# Swaps in a minibinder against Ferrimonas phasin

The target is a phasin protein from Ferrimonas, or possibly one domain of it.

Target sequence: MLNDMKQQFEDGLQRTIDNQVKLSEMNIKFATEAASRNSDYLTDIVKSSTEASKSLAECKTPMQLLDKQTELATELRTKAEAYVKANVDALTSFTQSLSDLSTAAWQVPAAPAAPRRKTKGAE

Starting minibinder: SKAADAAFVLRLRVGIMLAQGKRDEAERLLEHQQRINRDYLREHPDDEEVRAYLATIEELLRIVRS

Predicted structure:
């Protein structure tokens, strides 16, 4: 009886710790990958803008300037759409992982309903 | 529109240059585009698209020079 209750408490405590570690790992992974996507996106934006500078320096009319900058705007819009999609996909995956962790936590074994000579009420 | 797209890109390019500490380069870019658009508008005063773009150039020049 007393040993059964102690074991159930220790199992519950360990499961709680394991869930907190898993949650922390998921948060760190999500944040790290988000920071990497942001850095890559900003670097790509700067690279595209810098590469356009040579083409713009050759322009002699406002129409050439508008055309070239419109082309860059289209390229940047495509990159922004891809970045937004990547962020949405990552958030969807993170939300799914949270849901999976929550579902697993709800399935934690309950304590025994009545005293028995058996010593297990969890697991 | 082309003018709205070009204005967005110009603001972005100037913003990047300012963040990199390239204020003089940003000013030279804006002065180059200002000259081209002003010269064109002398011969085409009714071109509203170019006039709107020039207004953006001049707004950004005020920011860069402040």

All structures and effects on binding described here are computed predictions, not measurements.

## Trial 1: Histidine in place of Gln33

Histidine in place of the binder's Gln33, on helix 2, leaves predicted affinity about the same. Both side chains rest against the target's Leu65, so the ring appears to add nothing that the amide lacks. The starting design is kept.

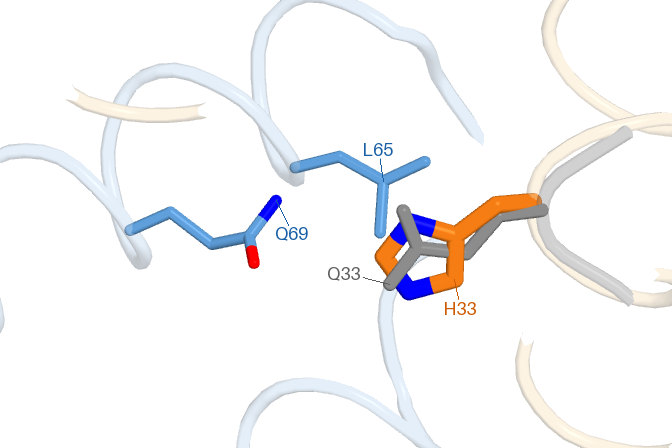
Histidine in place of Gln33 near the target's Leu65 and Gln69, with the old side chain gray, the new one orange and target residues blue. Throughout, dashed lines are the polar contacts of just the one model drawn; only those that persist from model to model count as bonds in the text.

## Trial 2: Arginine in place of Ala6, lysine in place of Glu49

Arginine in place of Ala6 on helix 1, with lysine in place of Glu49 on helix 3, is predicted to impair binding. Both original residues lie against the target's Leu66. Long, positive side chains may suit that greasy spot poorly, but the variant cannot be placed reliably, and neither swap can be blamed alone.

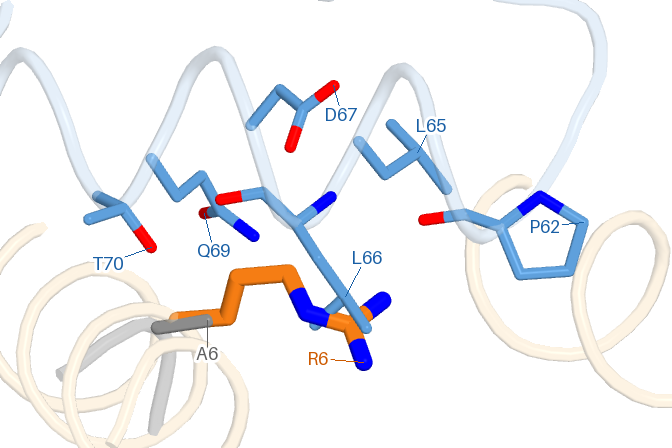
Arginine in place of Ala6, overlaid on the earlier pose, near the target's Leu66 and Gln69.

## Trial 3: Tyrosine in place of Lys2, glutamate in place of Tyr40

With tyrosine in place of Lys2 on helix 1 and glutamate in place of Tyr40 on helix 2, predicted affinity falls. Lys2 forms a salt bridge with the target's Asp67, and Tyr40 covers the target's Pro62. Losing either the charge or the ring could matter, though the new contacts are too uncertain to read.

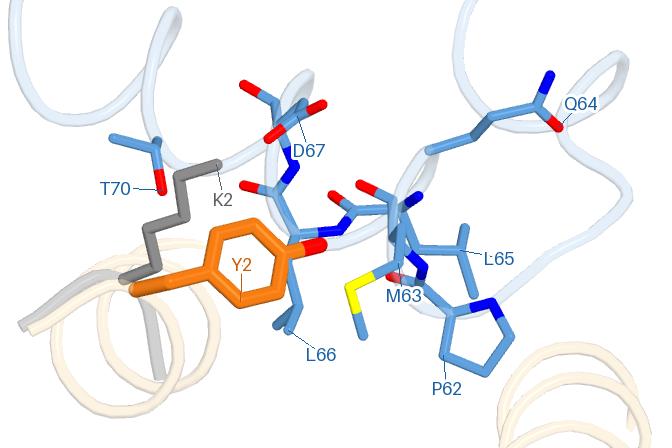
Tyrosine in place of Lys2, overlaid on the earlier pose, near the target's Leu66, Asp67 and Thr70.

## Trial 4: Leucine in place of Ala3

Leucine in place of Ala3, on helix 1, is expected to reduce affinity. The alanine only grazes the target's Leu66, and the variant has no dependable placement, so the contacts do not explain the loss.

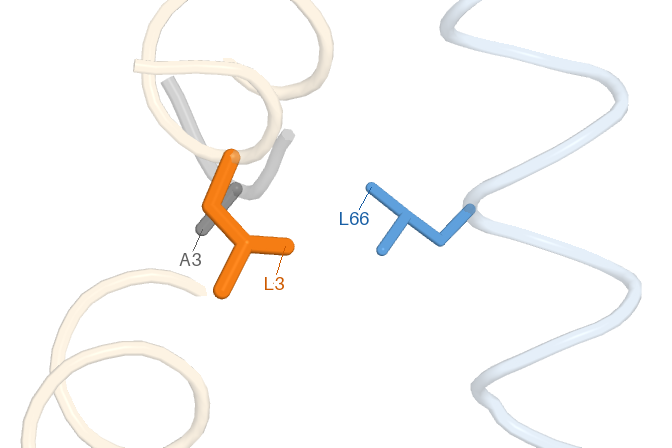
Leucine in place of Ala3, beside the target's Leu66.

## Trial 5: Valine in place of Tyr40

Valine in place of Tyr40 is predicted to diminish binding. Aromatic rings often stack well on proline, and the short, branched valine may be a poor substitute against the target's Pro62. This remains tentative, because it is unclear how the variant sits.

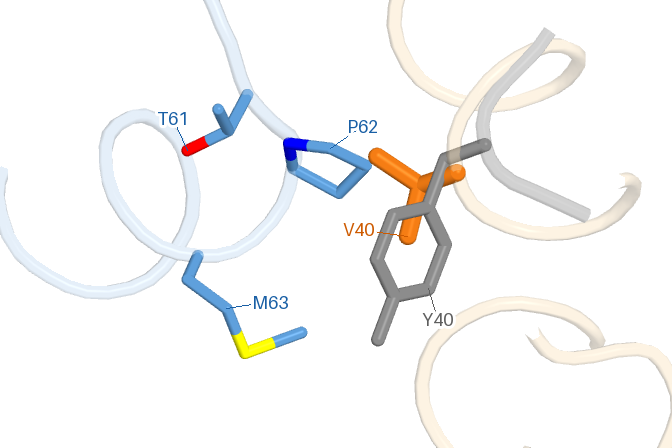
Valine in place of Tyr40, overlaid on the earlier pose, near the target's Thr61, Pro62 and Met63.

## Trial 6: Alanine in place of Val9

Alanine in place of Val9, on helix 1, is expected to enhance affinity greatly. Like valine, it nestles among the target's Gln69, Leu72 and Ala73. The differences lie around it: the binder's Phe8 and Leu12 now reach the target's Leu76, and Arg13 gains a hydrogen bond to the target's Ser49, although Asp5 leaves the target's Ala73.

A smaller side chain probably lets the helix settle closer, bringing its neighbors into play. This variant becomes the best design so far.

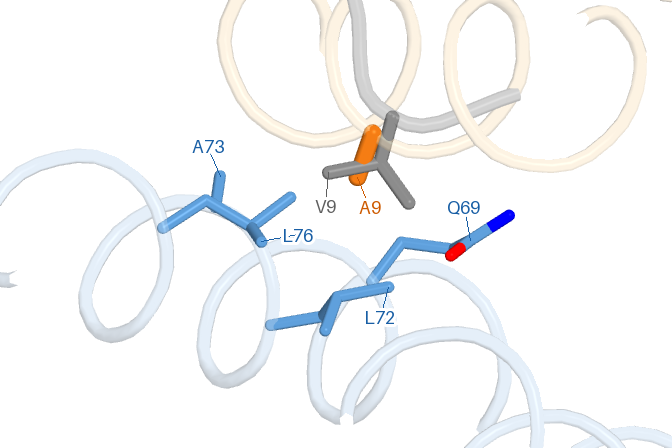
Alanine in place of Val9, among the target's Gln69, Leu72, Ala73 and Leu76.

## Trial 7: Valine in place of Leu12

With valine in place of Leu12, a turn farther along helix 1, predicted affinity rises. Valine keeps the hydrophobic contact with the target's Leu76, while the binder's Phe8 gains one with the target's Ala73. Trimming bulk may again allow a snugger fit, and the swap is carried forward.

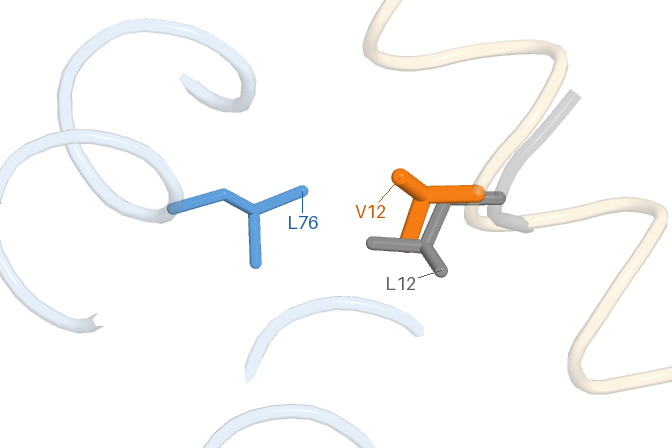
Valine in place of Leu12, beside the target's Leu76.

## Trial 8: Arginine in place of Lys2, isoleucine in place of Arg13

Together, arginine in place of Lys2 and isoleucine in place of Arg13, both on helix 1, are predicted to improve binding. Arg2 preserves the salt bridge to the target's Asp67 and also lies along its Leu66 and Thr70. Ile13 gives up hydrogen bonds to the target's Ser49 and Ser53, but stays against Ser49 and reaches Leu72.

Exposed hydrogen bonds compete with water, so exchanging them for nonpolar contact can pay. Either swap could account for the gain, and both join the best design so far.

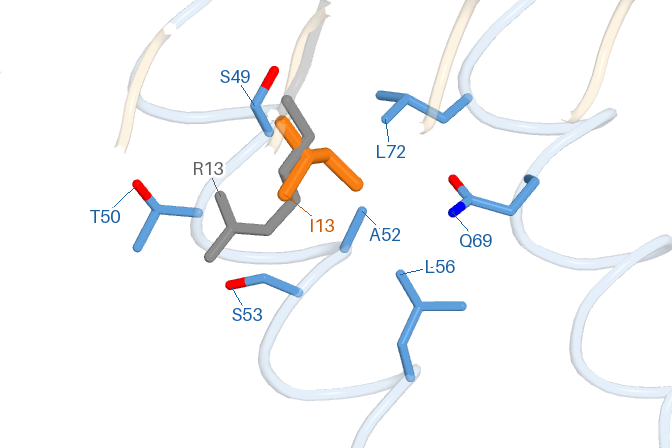
Isoleucine in place of Arg13, near the target's Ser49, Ser53 and Leu72.

## Trial 9: Asparagine in place of Tyr53

Asparagine in place of Tyr53, on helix 3, makes little difference to predicted affinity. The amide reproduces both the contact with the target's Leu66 and the hydrogen bond to its Gln69, suggesting that the ring is dispensable. Gains and losses along binder helix 1 appear to cancel, and Tyr53 stays.

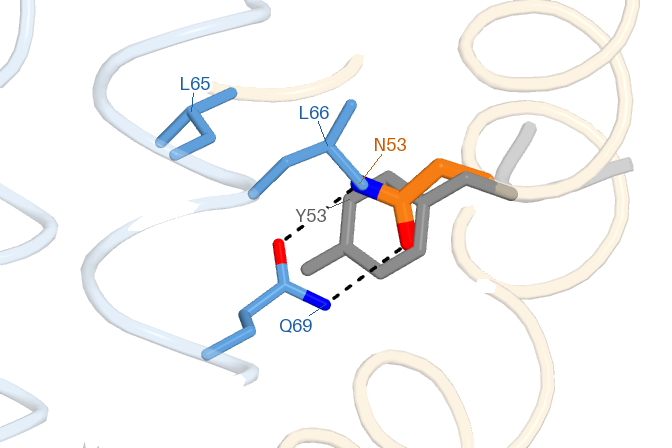
Asparagine in place of Tyr53, near the target's Leu65, Leu66 and Gln69.

## Trial 10: Glycine in place of Asp46

Glycine in place of Asp46 is expected to leave affinity essentially unchanged. Neither residue makes lasting contact with the target from this binder loop, which fits the indifference. The swap is not kept.

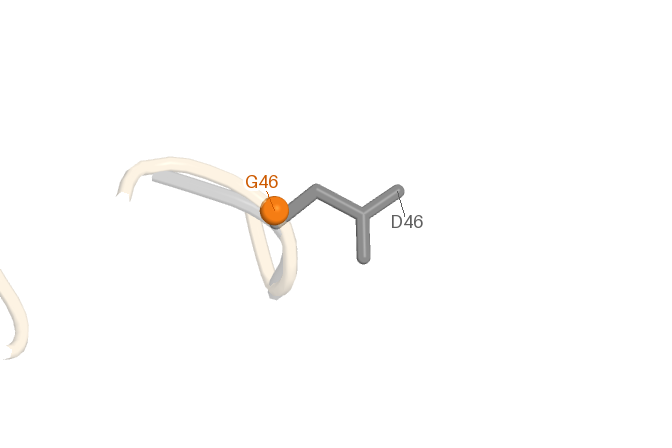
Glycine in place of Asp46, with no target residue close enough to be drawn.

## Trial 11: Tyrosine in place of Arg2, valine in place of Asp5

Tyrosine in place of Arg2, paired with valine in place of Asp5 on the same helix, is predicted to impair binding. Tyr2 still touches the target's Leu66 and Thr70, but offers Asp67 a hydrogen bond instead of a salt bridge. Val5 stays on the target's Thr70 and cannot pair with Arg77.

Lost charge pairing is a plausible cause, though contacts also shift elsewhere and the swaps' effects cannot be separated. Both are set aside.

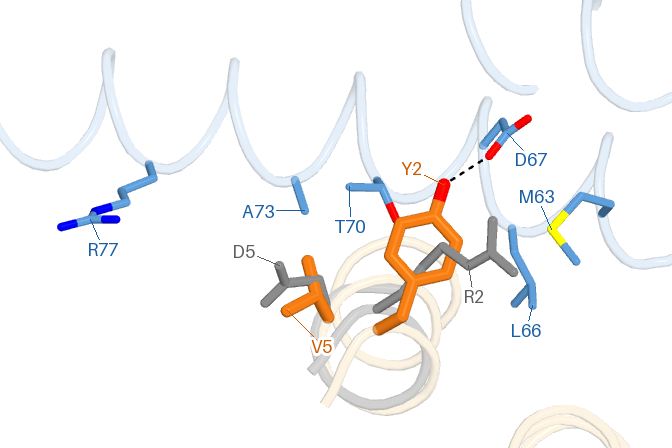
Tyrosine in place of Arg2 and valine in place of Asp5, near the target's Asp67, Thr70 and Arg77.

## Trial 12: Aspartate in place of Glu49

With aspartate in place of Glu49, predicted affinity holds roughly steady. The shorter acid only brushes the target's Leu66, and the binder's Ala6 loses its contact there too. Added contact between Tyr53 and the target's Gln69 may compensate. Glu49 is retained.

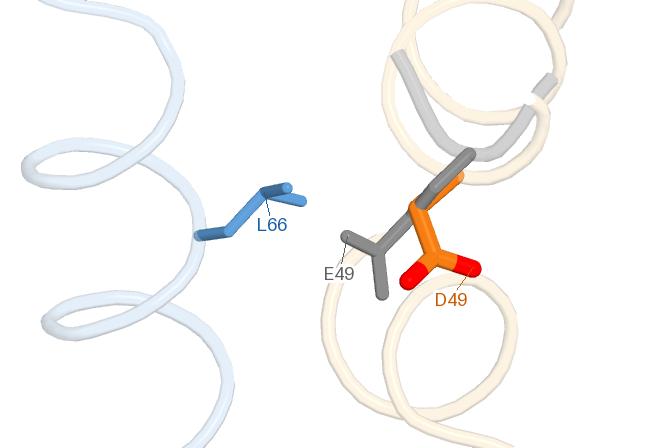
Aspartate in place of Glu49, beside the target's Leu66.

## Trial 13: Tryptophan in place of Ile36, methionine in place of Glu49

With tryptophan in place of Ile36 on helix 2 and methionine in place of Glu49, predicted affinity falls steeply. Ile36 fits against the target's Lys60, Thr61, Pro62 and Leu65, where a loop runs into a helix, whereas tryptophan touches only Lys60. Met49 stays on the target's Leu66, but the binder's Arg2 and Ala6 come away from it.

The indole is probably too large for this corner, although a contribution from methionine cannot be excluded. Neither swap is kept.

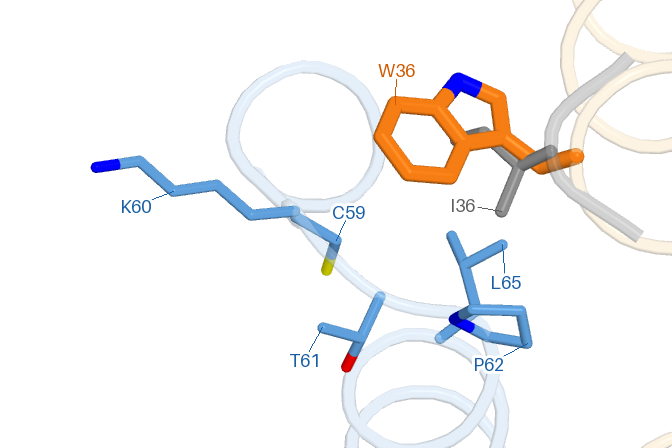
Tryptophan in place of Ile36, near the target's Lys60, Thr61, Pro62 and Leu65.

## Trial 14: Threonine in place of Ala9, aspartate in place of Glu49

Threonine in place of Ala9, combined with aspartate in place of Glu49, is predicted to leave binding much as it is. Thr9 remains against the target's Leu72 and Ala73 and hydrogen-bonds to both the backbone and side chain of Gln69. Asp49 again only skims the target's Leu66.

The binder's Phe8 loses its hold on the target's Ala73 and Leu76, so the hydroxyl's bonds may just repay the cost of extra bulk. The best design so far stands.

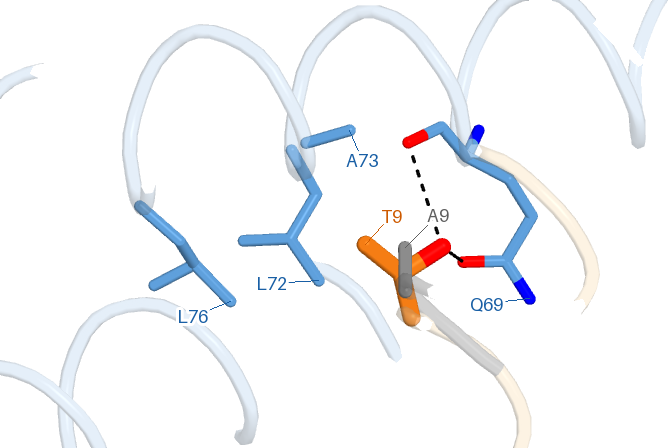
Threonine in place of Ala9, among the target's Gln69, Leu72, Ala73 and Leu76.

## Trial 15: Valine in place of Ala9

Valine in place of Ala9, restoring the starting residue, is expected to reduce affinity sharply. It touches the target's Gln69, Leu72 and Ala73 just as alanine does, yet Phe8 again parts from the target's Ala73 and Leu76. Valine has much the shape of threonine without the hydroxyl, so it likely props the helices apart with no hydrogen bonds in return. Ala9 stays.

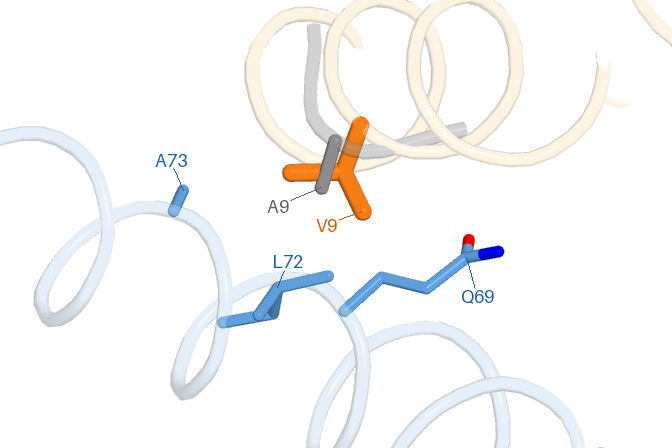
Valine in place of Ala9, among the target's Gln69, Leu72 and Ala73.

## Trial 16: Aspartate in place of Tyr40, asparagine in place of Asp47

Aspartate in place of Tyr40, with asparagine in place of the loop residue Asp47, has no clear effect on predicted affinity. Asp40 still meets the target's Pro62, and Asn47 gives up only a glancing contact with its Met63. A ring at position 40 thus seems unnecessary here. Perhaps the reworked helix 1 makes this design more tolerant than the starting one, but the contacts do not settle that. Neither swap is adopted.

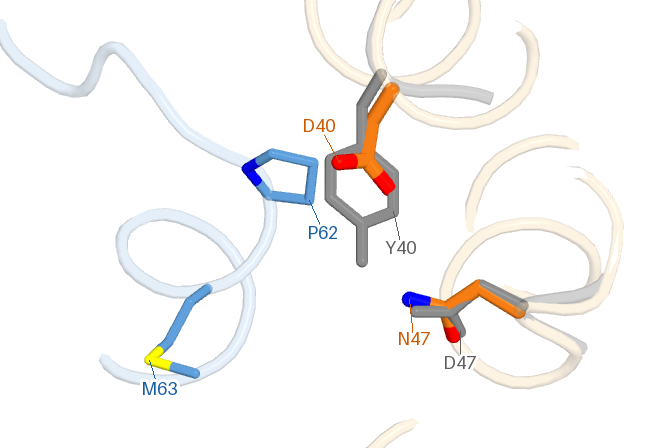
Aspartate in place of Tyr40 and asparagine in place of Asp47, near the target's Pro62 and Met63.

## Trial 17: Valine in place of Ile16

Valine in place of Ile16, on helix 1, leaves predicted affinity about level. It keeps the contact with the target's Val46 and adds one with Ser49, so either branched hydrophobic residue seems adequate. Ile16 remains.

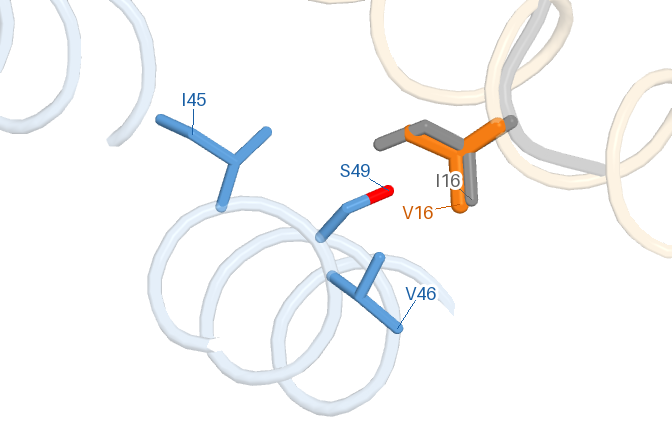
Valine in place of Ile16, near the target's Ile45, Val46 and Ser49.

## The final design

The overall best is the design from trial 8, carrying Arg2, Ala9, Val12 and Ile13. Its predicted affinity is far above that of the starting design, and its interface is modelled with confidence.

Final sequence: SRAADAAFALRVIVGIMLAQGKRDEAERLLEHQQRINRDYLREHPDDEEVRAYLATIEELLRIVRS

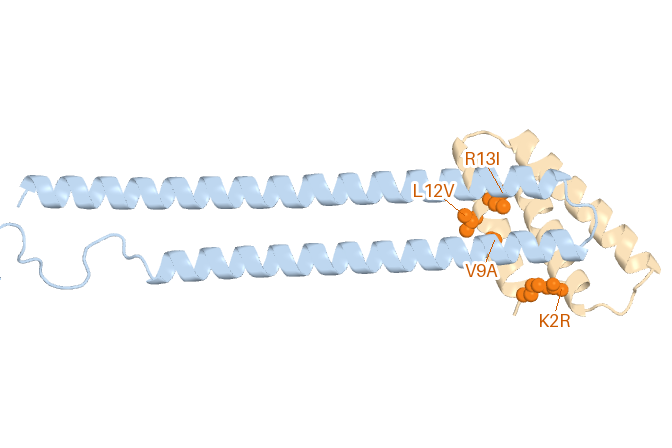
The whole final complex, with the target pale blue, the binder pale orange and side chains that differ from the start as orange spheres.

## What this target wants from a binder

The predictions favor a close fit of binder helix 1 against the target's Gln69, Leu72, Ala73 and Leu76. Position 9 gives the clearest lesson: alanine suits it, threonine appears tolerable, and valine is best avoided. Around it, the favored design has compact hydrophobic residues at 12, 13 and 16, with Phe8 reaching the target. Positive Arg2 and negative Asp5 complement the target's Asp67 and Arg77, and removing both charges is disfavored.

On helix 2, Ile36 fills the corner by the target's Pro62 and Leu65, where a moderate aliphatic side chain looks safer than a bulky ring. Tyr40 also meets Pro62, with aspartate tolerated in the final design and valine disfavored in the starting one. Helix 3 touches the target's Leu66 and Gln69 and accepts smaller polar residues at 49 and 53. Near Leu66, the predictions caution against leucine at binder position 3 and against arginine at 6 combined with lysine at 49.